Biochemist: Which surface does the binder cover on this target, a DUF86 domain-containing protein from Reyranella sp.?

The target sequence: MRRSRSIDLLQDILDFIDRIEAWSPNAAVRDSDVDEKTLYAVLHALQHIGEAISRLPKDVTDLAPEIPWARIRAMRNLIAHDYAGVDATIVWKTVRERLPELRISVMSMIDRLGQD

The starting antibody Fv: VH: DVQLQESGPSLVKPSQTLSLTCSVTGDSITSLYWSWIRKFPGNRLEYMGYVRRSGFAFYNPSLKSRISITRDTSKNQYYLDLNSVTTEDTATYYCANIIRHYWGQGTLVTVSA VL: DIVLTQSPATLSVTPGNSVSLSCRASQSIYVGLHWYQQKSHESPRLLIKYASQRESGIPSRFRGRGRGTRFRLSINSVETEDFGMYFCQQNVGLPFTFGGGTKLEIK

Co-folded model of the target and the binder:
């Protein structure tokens, strides 16, 4: 039961990462060139990623200690409290630099949990 | 045990649509997202895309709007449609799950007049 | 697209000797690289996942190493059953990609 719920949360994280990549401009596009609608869709997806992470049990997040789980939770809190004031530059840096590594870690976690 | 089985035509004429089915047993396609991969003559592998439980799909941009990947959860099957094929689409087609690393046996599809 | 470049294209080896295969990525893929073996008329068989994790049932003579952009697969004391094609694959960036392969053949 706890394992199945954790796999569902991890799959939700992958879903939102992939949606962000589908919505995001080419990595070479300047941050200031991205329209506001796309930015808000990405912020929405990042908030959902953080929310799913906050629901993961510690023994699940311990499978991937290289991921800064606390920092990701803090990002979700910031977005939830100041949606309009979020710095777009930080958002696009997170998308380019953090989400690819998170995807690999989450895929590994799903694989590990499915083996048991 | 999880098993994937490709089925469909082995010969398709240029300009037609290539349609393949992957039948999955031992796991539900609603729990993980499922992929199509092809191997060209000369051993080059190409990731074509996947479909998820929700119906959301990703397609390799190299295939532009020619590709569609769909699923039918009631049959535990997912599908590949590749439109407007040419001889360059001749390949062995695999269904696969890259998270769990399951692969079907592959099916050779030849595109020729 | 993230390009994976495998070298060498072909390795000829006498059984009992050891070999090393290279895979280089055009940008960092962290540990998101996997190694497959494929013999003629067979599906790819996973050997190593996440750069260094041997899949269940894979002999210990197969070892993976690397992080970032440079990865190696080592086969100690090659056996006759090891001949065939070897591919690296990344699942870090969409579209996922494969290397061009290394053919391991009997000398």
């Amino acid at each position: 039961m706890r394992r199945s719920r954790s796999i569902d949360l991890l799959q939700d994280i992958l879903d939102f990462i992939d949606r962000i990549e589908a919505w995001s401009p080419n990595a070479a596009v300047r941050d200031s060139d991205v329209d506001e609608k796309t930015l808000y869709a990405v912020l929405h997806a990042l908030q959902h990623i953080g929310e799913a992470i906050s629901r993961l049990p510690k023994d699940v997040t311990d499978l991937a200690p290289e991921i800064p789980w606390a920092r990701i939770r803090a990002m979700r809190n910031l977005i939830a409290h100041d949606y309009a004031g979020v710095d777009a530059t930080i958002v696009w840096k997170t998308v380019r630099e953090r989400l690819p590594e998170l995807r690999i870690s989450v895929m590994s976690m799903i694989d590990r949990l499915g083996q048991d | 045990d999880v098993q994937l089985q490709e089925s469909g035509p082995s010969l398709v004429k240029p300009s037609q649509t290539l349609s393949l089915t992957c039948s999955v047993t031992g796991d539900s396609i609603t729990s993980l997202y499922w992929s199509w991969i092809r191997k060209f003559p000369g051993n080059r592998l190409e990731y074509m895309g996947y479909v998820r439980r929700s119906g959301f799909a990703f397609y390799n941009p190299s295939l532009k709007s020619r590709i569609s990947i769909t699923r039918d959860t009631s049959k535990n099957q997912y599908y590949l449609d590749l439109n407007s094929v040419t001889t360059e689409d001749t390949a062995t087609y695999y269904c696969a799950n890259i998270i769990r690393h399951y692969w079907g046996q592959g099916t050779l599809v030849t595109v020729s007049a | 697209d993230i390009v994976l470049t495998q070298s060498p294209a072909t390795l000829s080896v006498t059984p009992g000797n050891s070999v090393s295969l290279s895979c280089r990525a055009s940008q960092s893929i962290y540990v998101g690289l996997h190694w497959y073996q494929q013999k003629s008329h067979e599906s790819p068989r996973l050997l190593i996942k996440y750069a260094s994790q041997r899949e269940s049932g894979i002999p210990s003579r197969f070892r993976g190493r690397g992080r970032g952009t440079r990865f190696r697969l080592s086969i100690n004391s090659v056996e006759t059953e090891d001949f065939g094609m070897y591919f690296c694959q990344q699942n870090v960036g969409l579209p996922f990609t494969f290397g061009g392969g290394t053919k391991l053949e009997i000398k």

Structural biologist: It covers two helical stretches. The heavy chain meets Gln11, Leu14, Asp15, Asp18 and Arg19, while the light chain lies mainly along Pro100 to Asp111. Both chains touch Met107. Antibody residues carry H: or L: and are numbered sequentially along each chain; target residues have no prefix. All the structures and changes in binding here come from computation, not from measurement.

Biochemist: What does L:Glu55Asn do to the starting design?

Structural biologist: It ranks about level. This CDR-L2 glutamate only grazes Gln115, and asparagine finds no lasting partner, so the position seems peripheral. L:Tyr30 loses its hydrogen bond to the Glu97 backbone without evident cost. The starting design remains the incumbent, our best so far.

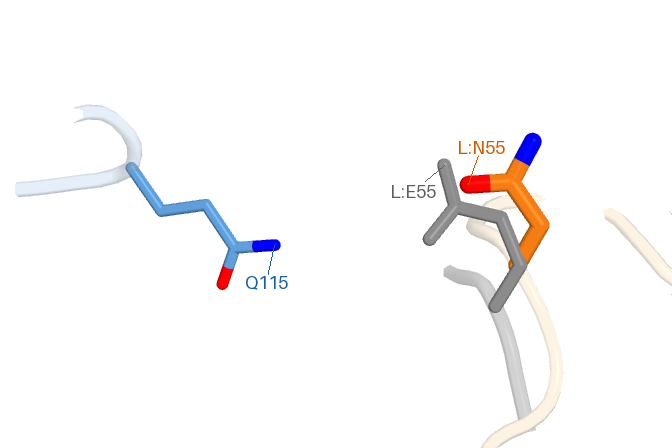
L:Glu55Asn near Gln115, with the old side chain in gray, the new one in orange and target residues in blue. In every panel, a dashed line is a polar contact in that particular model; only those that persist from model to model count as bonds in the text.

Biochemist: And H:Ser54Arg, in CDR-H2?

Structural biologist: That is predicted to improve binding. Serine has no persistent contact with the target, whereas arginine forms a salt bridge with Asp15. H:Arg53 also gains a bridge to Asp15, and H:Arg52 a hydrogen bond to Gln11. A long, positive side chain plausibly suits this acidic patch. The mutant becomes the incumbent.

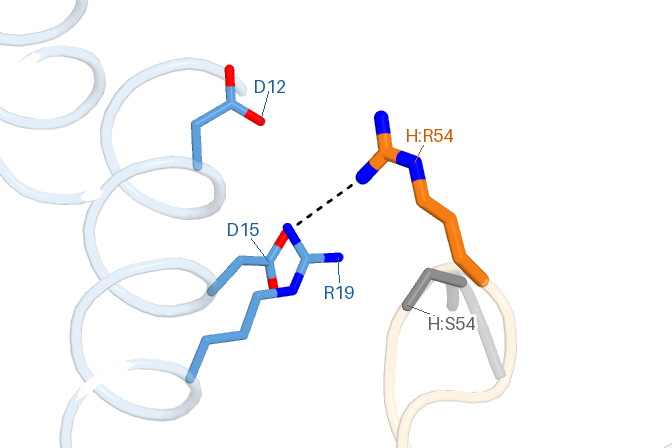
H:Ser54Arg with Asp12, Asp15 and Arg19.

Biochemist: How does L:Val92Ala fare on that background?

Structural biologist: It ranks higher and is carried forward. In CDR-L3, valine rests against Pro100 and Ile104; alanine gives up Pro100 but keeps Ile104 and the backbone hydrogen bond to Arg103. L:Tyr30 gains contact with Ile104 while losing its bond to Glu97, and H:Arg54 pairs with Asp12. Perhaps the smaller side chain lets the neighboring loops settle more comfortably.

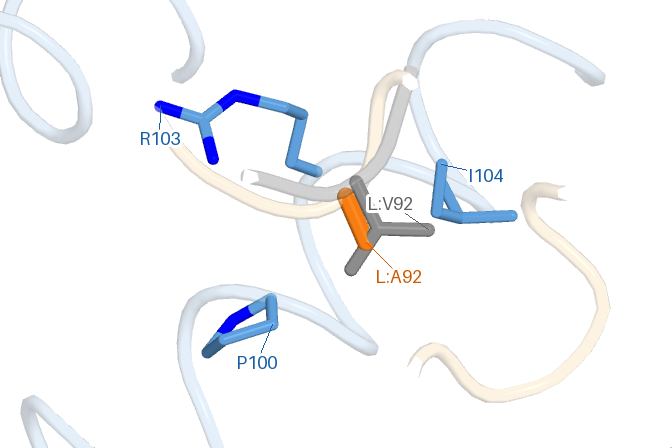
L:Val92Ala with Pro100, Arg103 and Ile104.

Biochemist: What about the next residue along, with L:Gly93Leu?

Structural biologist: The ranking is essentially unchanged. Glycine only brushes Glu21 and Arg103, and leucine leans against Pro100. There is apparently room for a side chain, but this added nonpolar contact does not displace the incumbent.

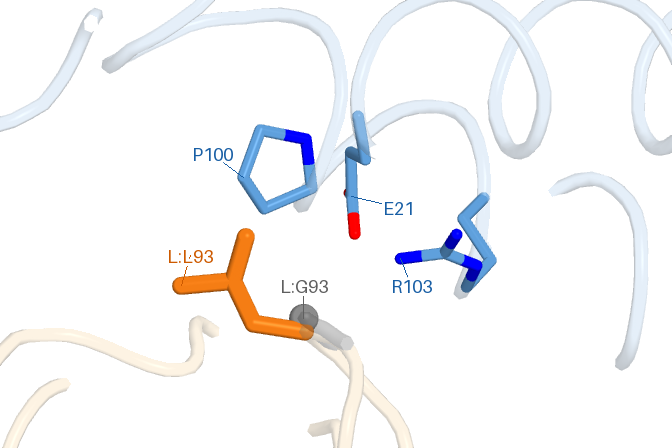
L:Gly93Leu with Glu21, Pro100 and Arg103.

Biochemist: What happens with L:Ala92Pro?

Structural biologist: The mutant ranks lower, so alanine stays. Proline retains the Ile104 contact and the backbone bond to Arg103, and it reaches Pro100 as valine does. Some contacts appear, including L:Phe96 with Met107, but the H:Arg54–Asp12 and H:Arg100–Asp111 salt bridges vanish, as does the L:Tyr30 contact with Ile104. The ring's bulk may shift how the antibody sits.

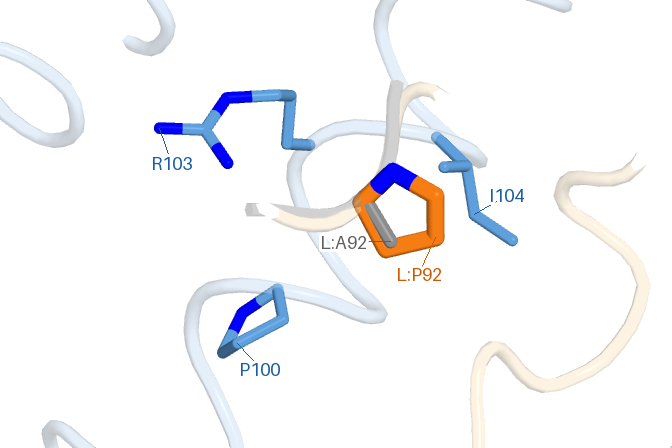
L:Ala92Pro with Pro100, Arg103 and Ile104.

Biochemist: And L:Leu94Trp, in the same loop?

Structural biologist: It is predicted to impair binding and is dropped. Leucine lies against Asp18 and makes a backbone hydrogen bond to Glu21, while tryptophan merely skims Glu21. H:Arg52 gains a bridge to Asp18, but H:Arg54 loses Asp12, H:Phe56 loses Arg19 and L:Asn91 loses Met107. The indole is probably too large to sit where leucine does.

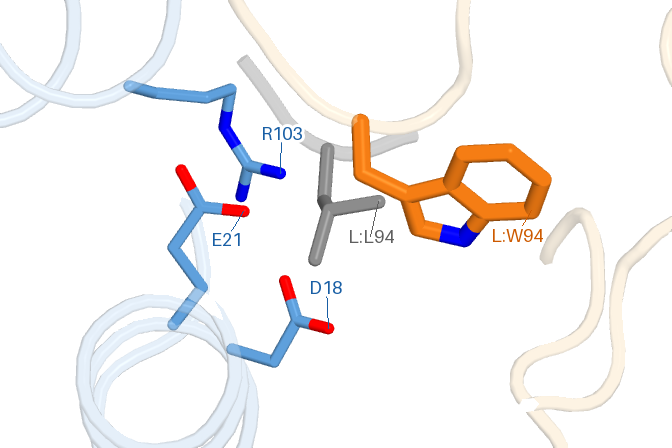
L:Leu94Trp with Asp18, Glu21 and Arg103.

Biochemist: Where does L:Ala92Lys rank?

Structural biologist: Lower than the incumbent, which keeps its alanine. Lysine touches Pro100 and Ile104 and preserves the backbone bond to Arg103, but its charge finds no salt bridge. As with proline, L:Phe96 gains Met107 and H:Arg100 loses Asp111. Valine, proline and lysine all reach Pro100 and all trail alanine, which suggests that space here is tight.

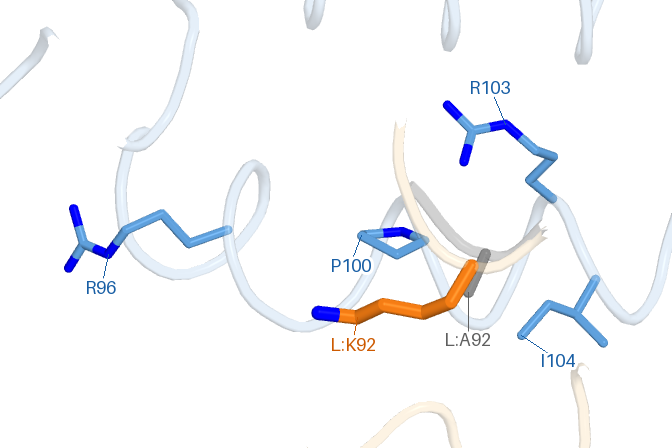
L:Ala92Lys with Arg96, Pro100, Arg103 and Ile104.

Biochemist: What comes of L:Tyr50Arg, in CDR-L2?

Structural biologist: It makes no clear difference, and tyrosine is retained. Both side chains lie across Ile104 and Ser108. Arginine replaces the tyrosine's hydrogen bond to the Ser108 backbone with a salt bridge to Glu66, apparently an even exchange.

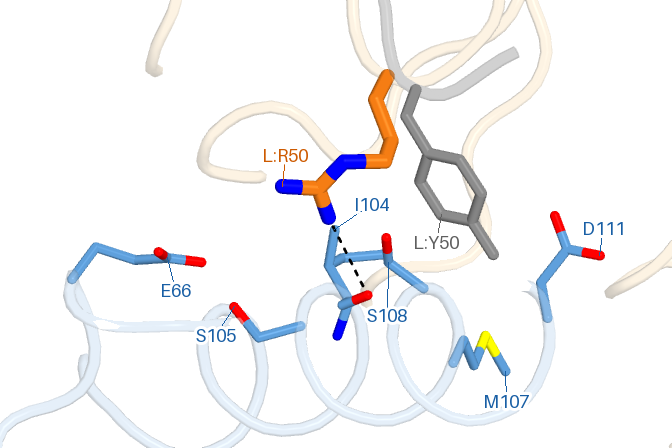
L:Tyr50Arg with Glu66, Ile104, Ser105, Met107, Ser108 and Asp111.

Biochemist: And H:Tyr33Arg, in CDR-H1?

Structural biologist: This substitution ranks higher, giving a new incumbent. Tyrosine contacts Leu14, Asp18 and Met107, with a hydrogen bond to Asp18. Arginine gives up Met107 but keeps Leu14, forms salt bridges with Asp15 and Asp18, and hydrogen-bonds to Gln11, including its backbone. H:Arg52 loses its own hydrogen bonds to Gln11 and gains a bridge to Asp12. Arginine seems to suit this mixed surface, with an aliphatic stem for the leucine and a charged tip for the aspartates.

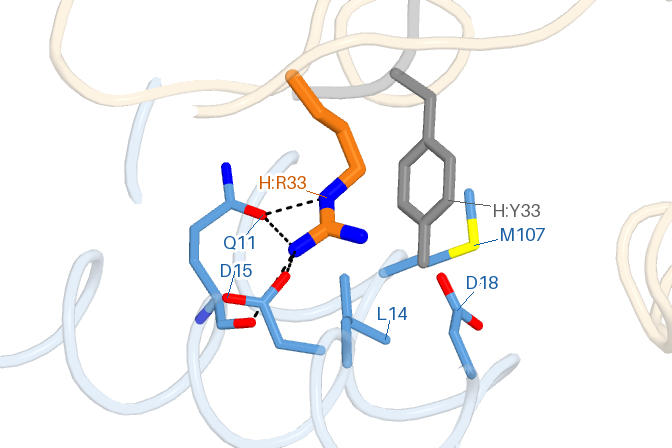
H:Tyr33Arg with Gln11, Leu14, Asp15, Asp18 and Met107.

Biochemist: What is the effect of H:Arg53His?

Structural biologist: Predicted binding holds roughly steady, and the incumbent stands. Arginine bridges to Asp12 and Asp15, whereas histidine makes no sustained contact. H:Arg52 picks up hydrogen bonds to the backbones of Asp8 and Gln11, and H:Phe56 meets Asp18. These may compensate, or the neighboring arginines may already supply enough charge.

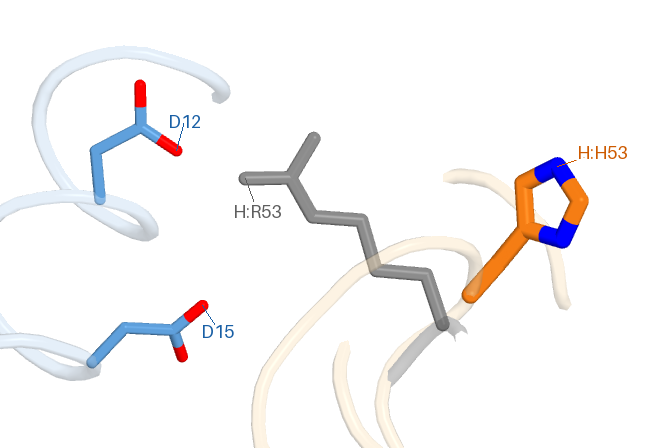
H:Arg53His with Asp12 and Asp15.

Biochemist: How about H:Phe56Tyr, further along CDR-H2?

Structural biologist: The two rank alike, so phenylalanine stays. Either ring rests against Asp15 and Arg19, and the added hydroxyl finds no hydrogen bond with the target. H:Arg52 loses some packing against Asp15, to little apparent effect.

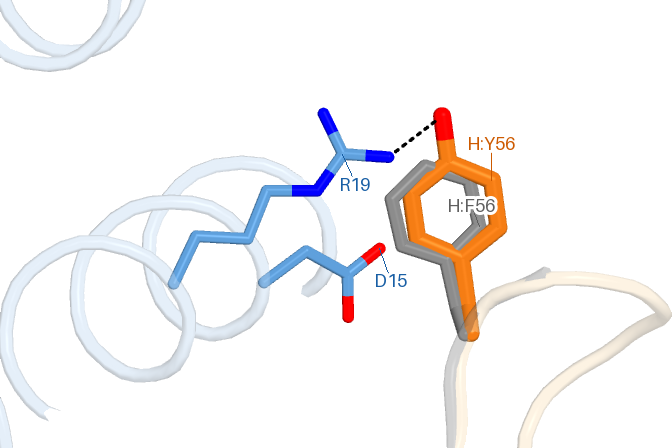
H:Phe56Tyr with Asp15 and Arg19.

Biochemist: Does L:Asn91Ile change anything?

Structural biologist: Not appreciably in the ranking, and it is not adopted. This CDR-L3 asparagine touches Met107; isoleucine adds Ile104, and H:Ile98 comes against Met107. However, L:Ala92 loses Ile104, so the nonpolar contact may be mostly redistributed.

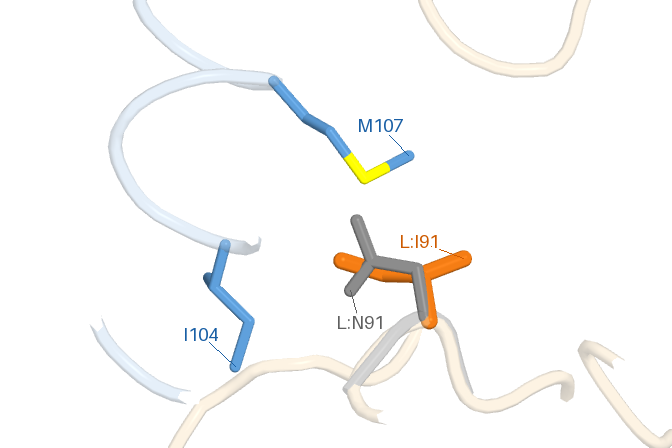
L:Asn91Ile with Ile104 and Met107.

Biochemist: What about L:Tyr30Ser, in CDR-L1?

Structural biologist: It ranks on a par with the incumbent, which keeps tyrosine. The tyrosine covers Pro100, Glu101 and Ile104 and hydrogen-bonds to the Glu97 backbone. Serine has only glancing contact with Glu101 and Ile104, and H:Tyr50 loses its packing against Asp18. The contacts do not explain why so much can go without a penalty.

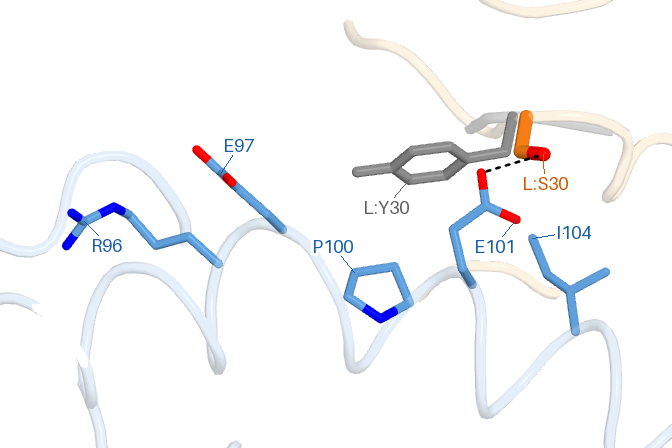
L:Tyr30Ser with Arg96, Glu97, Pro100, Glu101 and Ile104.

Biochemist: And L:Gly93Ser?

Structural biologist: No real change is predicted, and glycine remains. Serine turns a faint contact with Glu21 into a hydrogen bond, which may be worth little if it only replaces one to water. With leucine also neutral, this position looks tolerant.

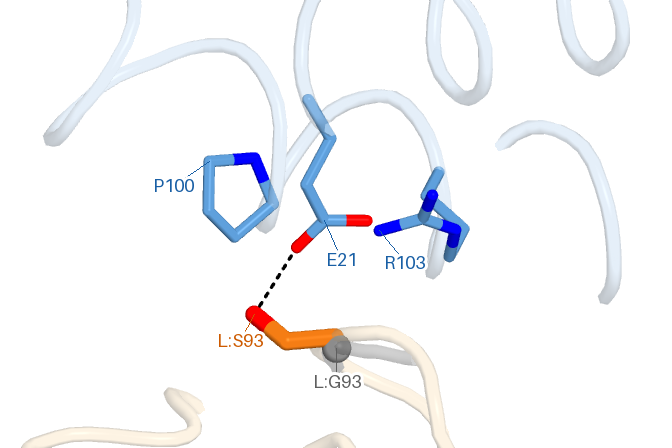
L:Gly93Ser with Glu21, Pro100 and Arg103.

Biochemist: How does L:Leu94Ile compare?

Structural biologist: It ranks about even and is left out. Isoleucine keeps leucine's contact with Asp18 and adds packing and a backbone hydrogen bond with Glu21. Elsewhere, H:Arg52 bonds to the Asp8 backbone and H:Ile98 meets Met107. Given the tryptophan result, a side chain of leucine's size seems to fit whichever way it branches.

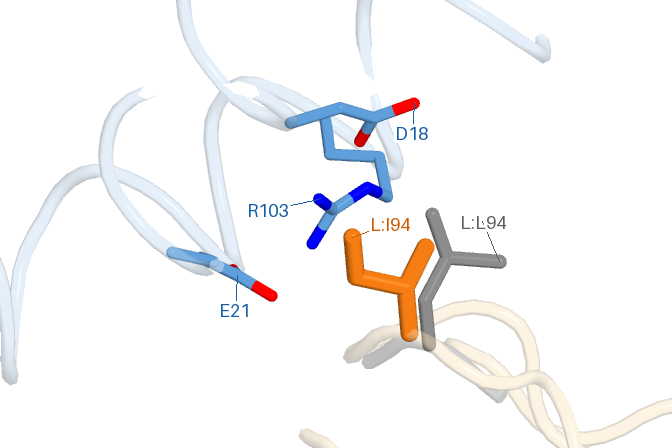
L:Leu94Ile with Asp18, Glu21 and Arg103.

Biochemist: Which design is best overall?

Structural biologist: The one carrying H:Tyr33Arg + H:Ser54Arg + L:Val92Ala. It ranks far higher than the starting design, and its interface is predicted with confidence.

Its sequence: VH: DVQLQESGPSLVKPSQTLSLTCSVTGDSITSLRWSWIRKFPGNRLEYMGYVRRRGFAFYNPSLKSRISITRDTSKNQYYLDLNSVTTEDTATYYCANIIRHYWGQGTLVTVSA VL: DIVLTQSPATLSVTPGNSVSLSCRASQSIYVGLHWYQQKSHESPRLLIKYASQRESGIPSRFRGRGRGTRFRLSINSVETEDFGMYFCQQNAGLPFTFGGGTKLEIK

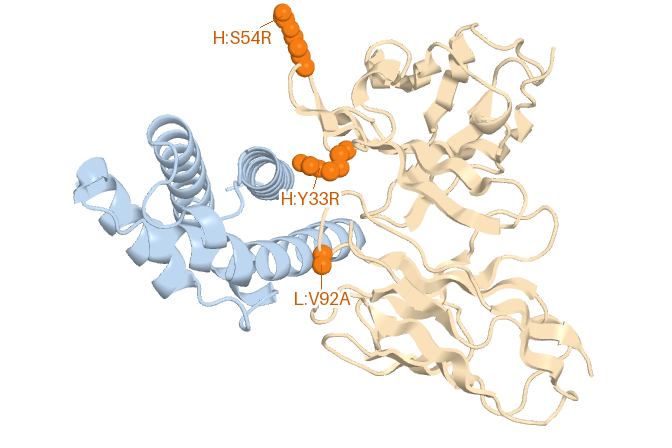
The final complex, with the target in pale blue, the binder in pale orange and the side chains that differ from the start as orange spheres.

Biochemist: So what does this target want from a binder?

Structural biologist: The predictions favor positive charge facing Asp12, Asp15 and Asp18. H:Arg33 pairs with Asp15 and Asp18 while also engaging Gln11 and Leu14, and H:Arg52 and H:Arg53 pair with Asp12 and Asp15. Arginine at H:54 is favored when introduced, although it has no steady contact in the final model. Not every salt bridge counts equally: removing those of H:Arg53, or adding one at L:50, leaves the ranking about the same.

On the other helix, the modelled interface rests on nonpolar contact with Ile104, Met107 and Ile110, from L:Tyr50, L:Ala92, L:Phe96 and H:Ile99, with L:Lys49 pairing with Asp111. The predictions favor small alanine at L:92, a medium aliphatic residue at L:94 beside Asp18, and accept either phenylalanine or tyrosine at H:56 against Arg19. Positions L:30, L:55, L:91 and L:93 tolerate the substitutions tried. What they disfavor is crowding in CDR-L3: valine, proline or lysine at L:92, and tryptophan at L:94.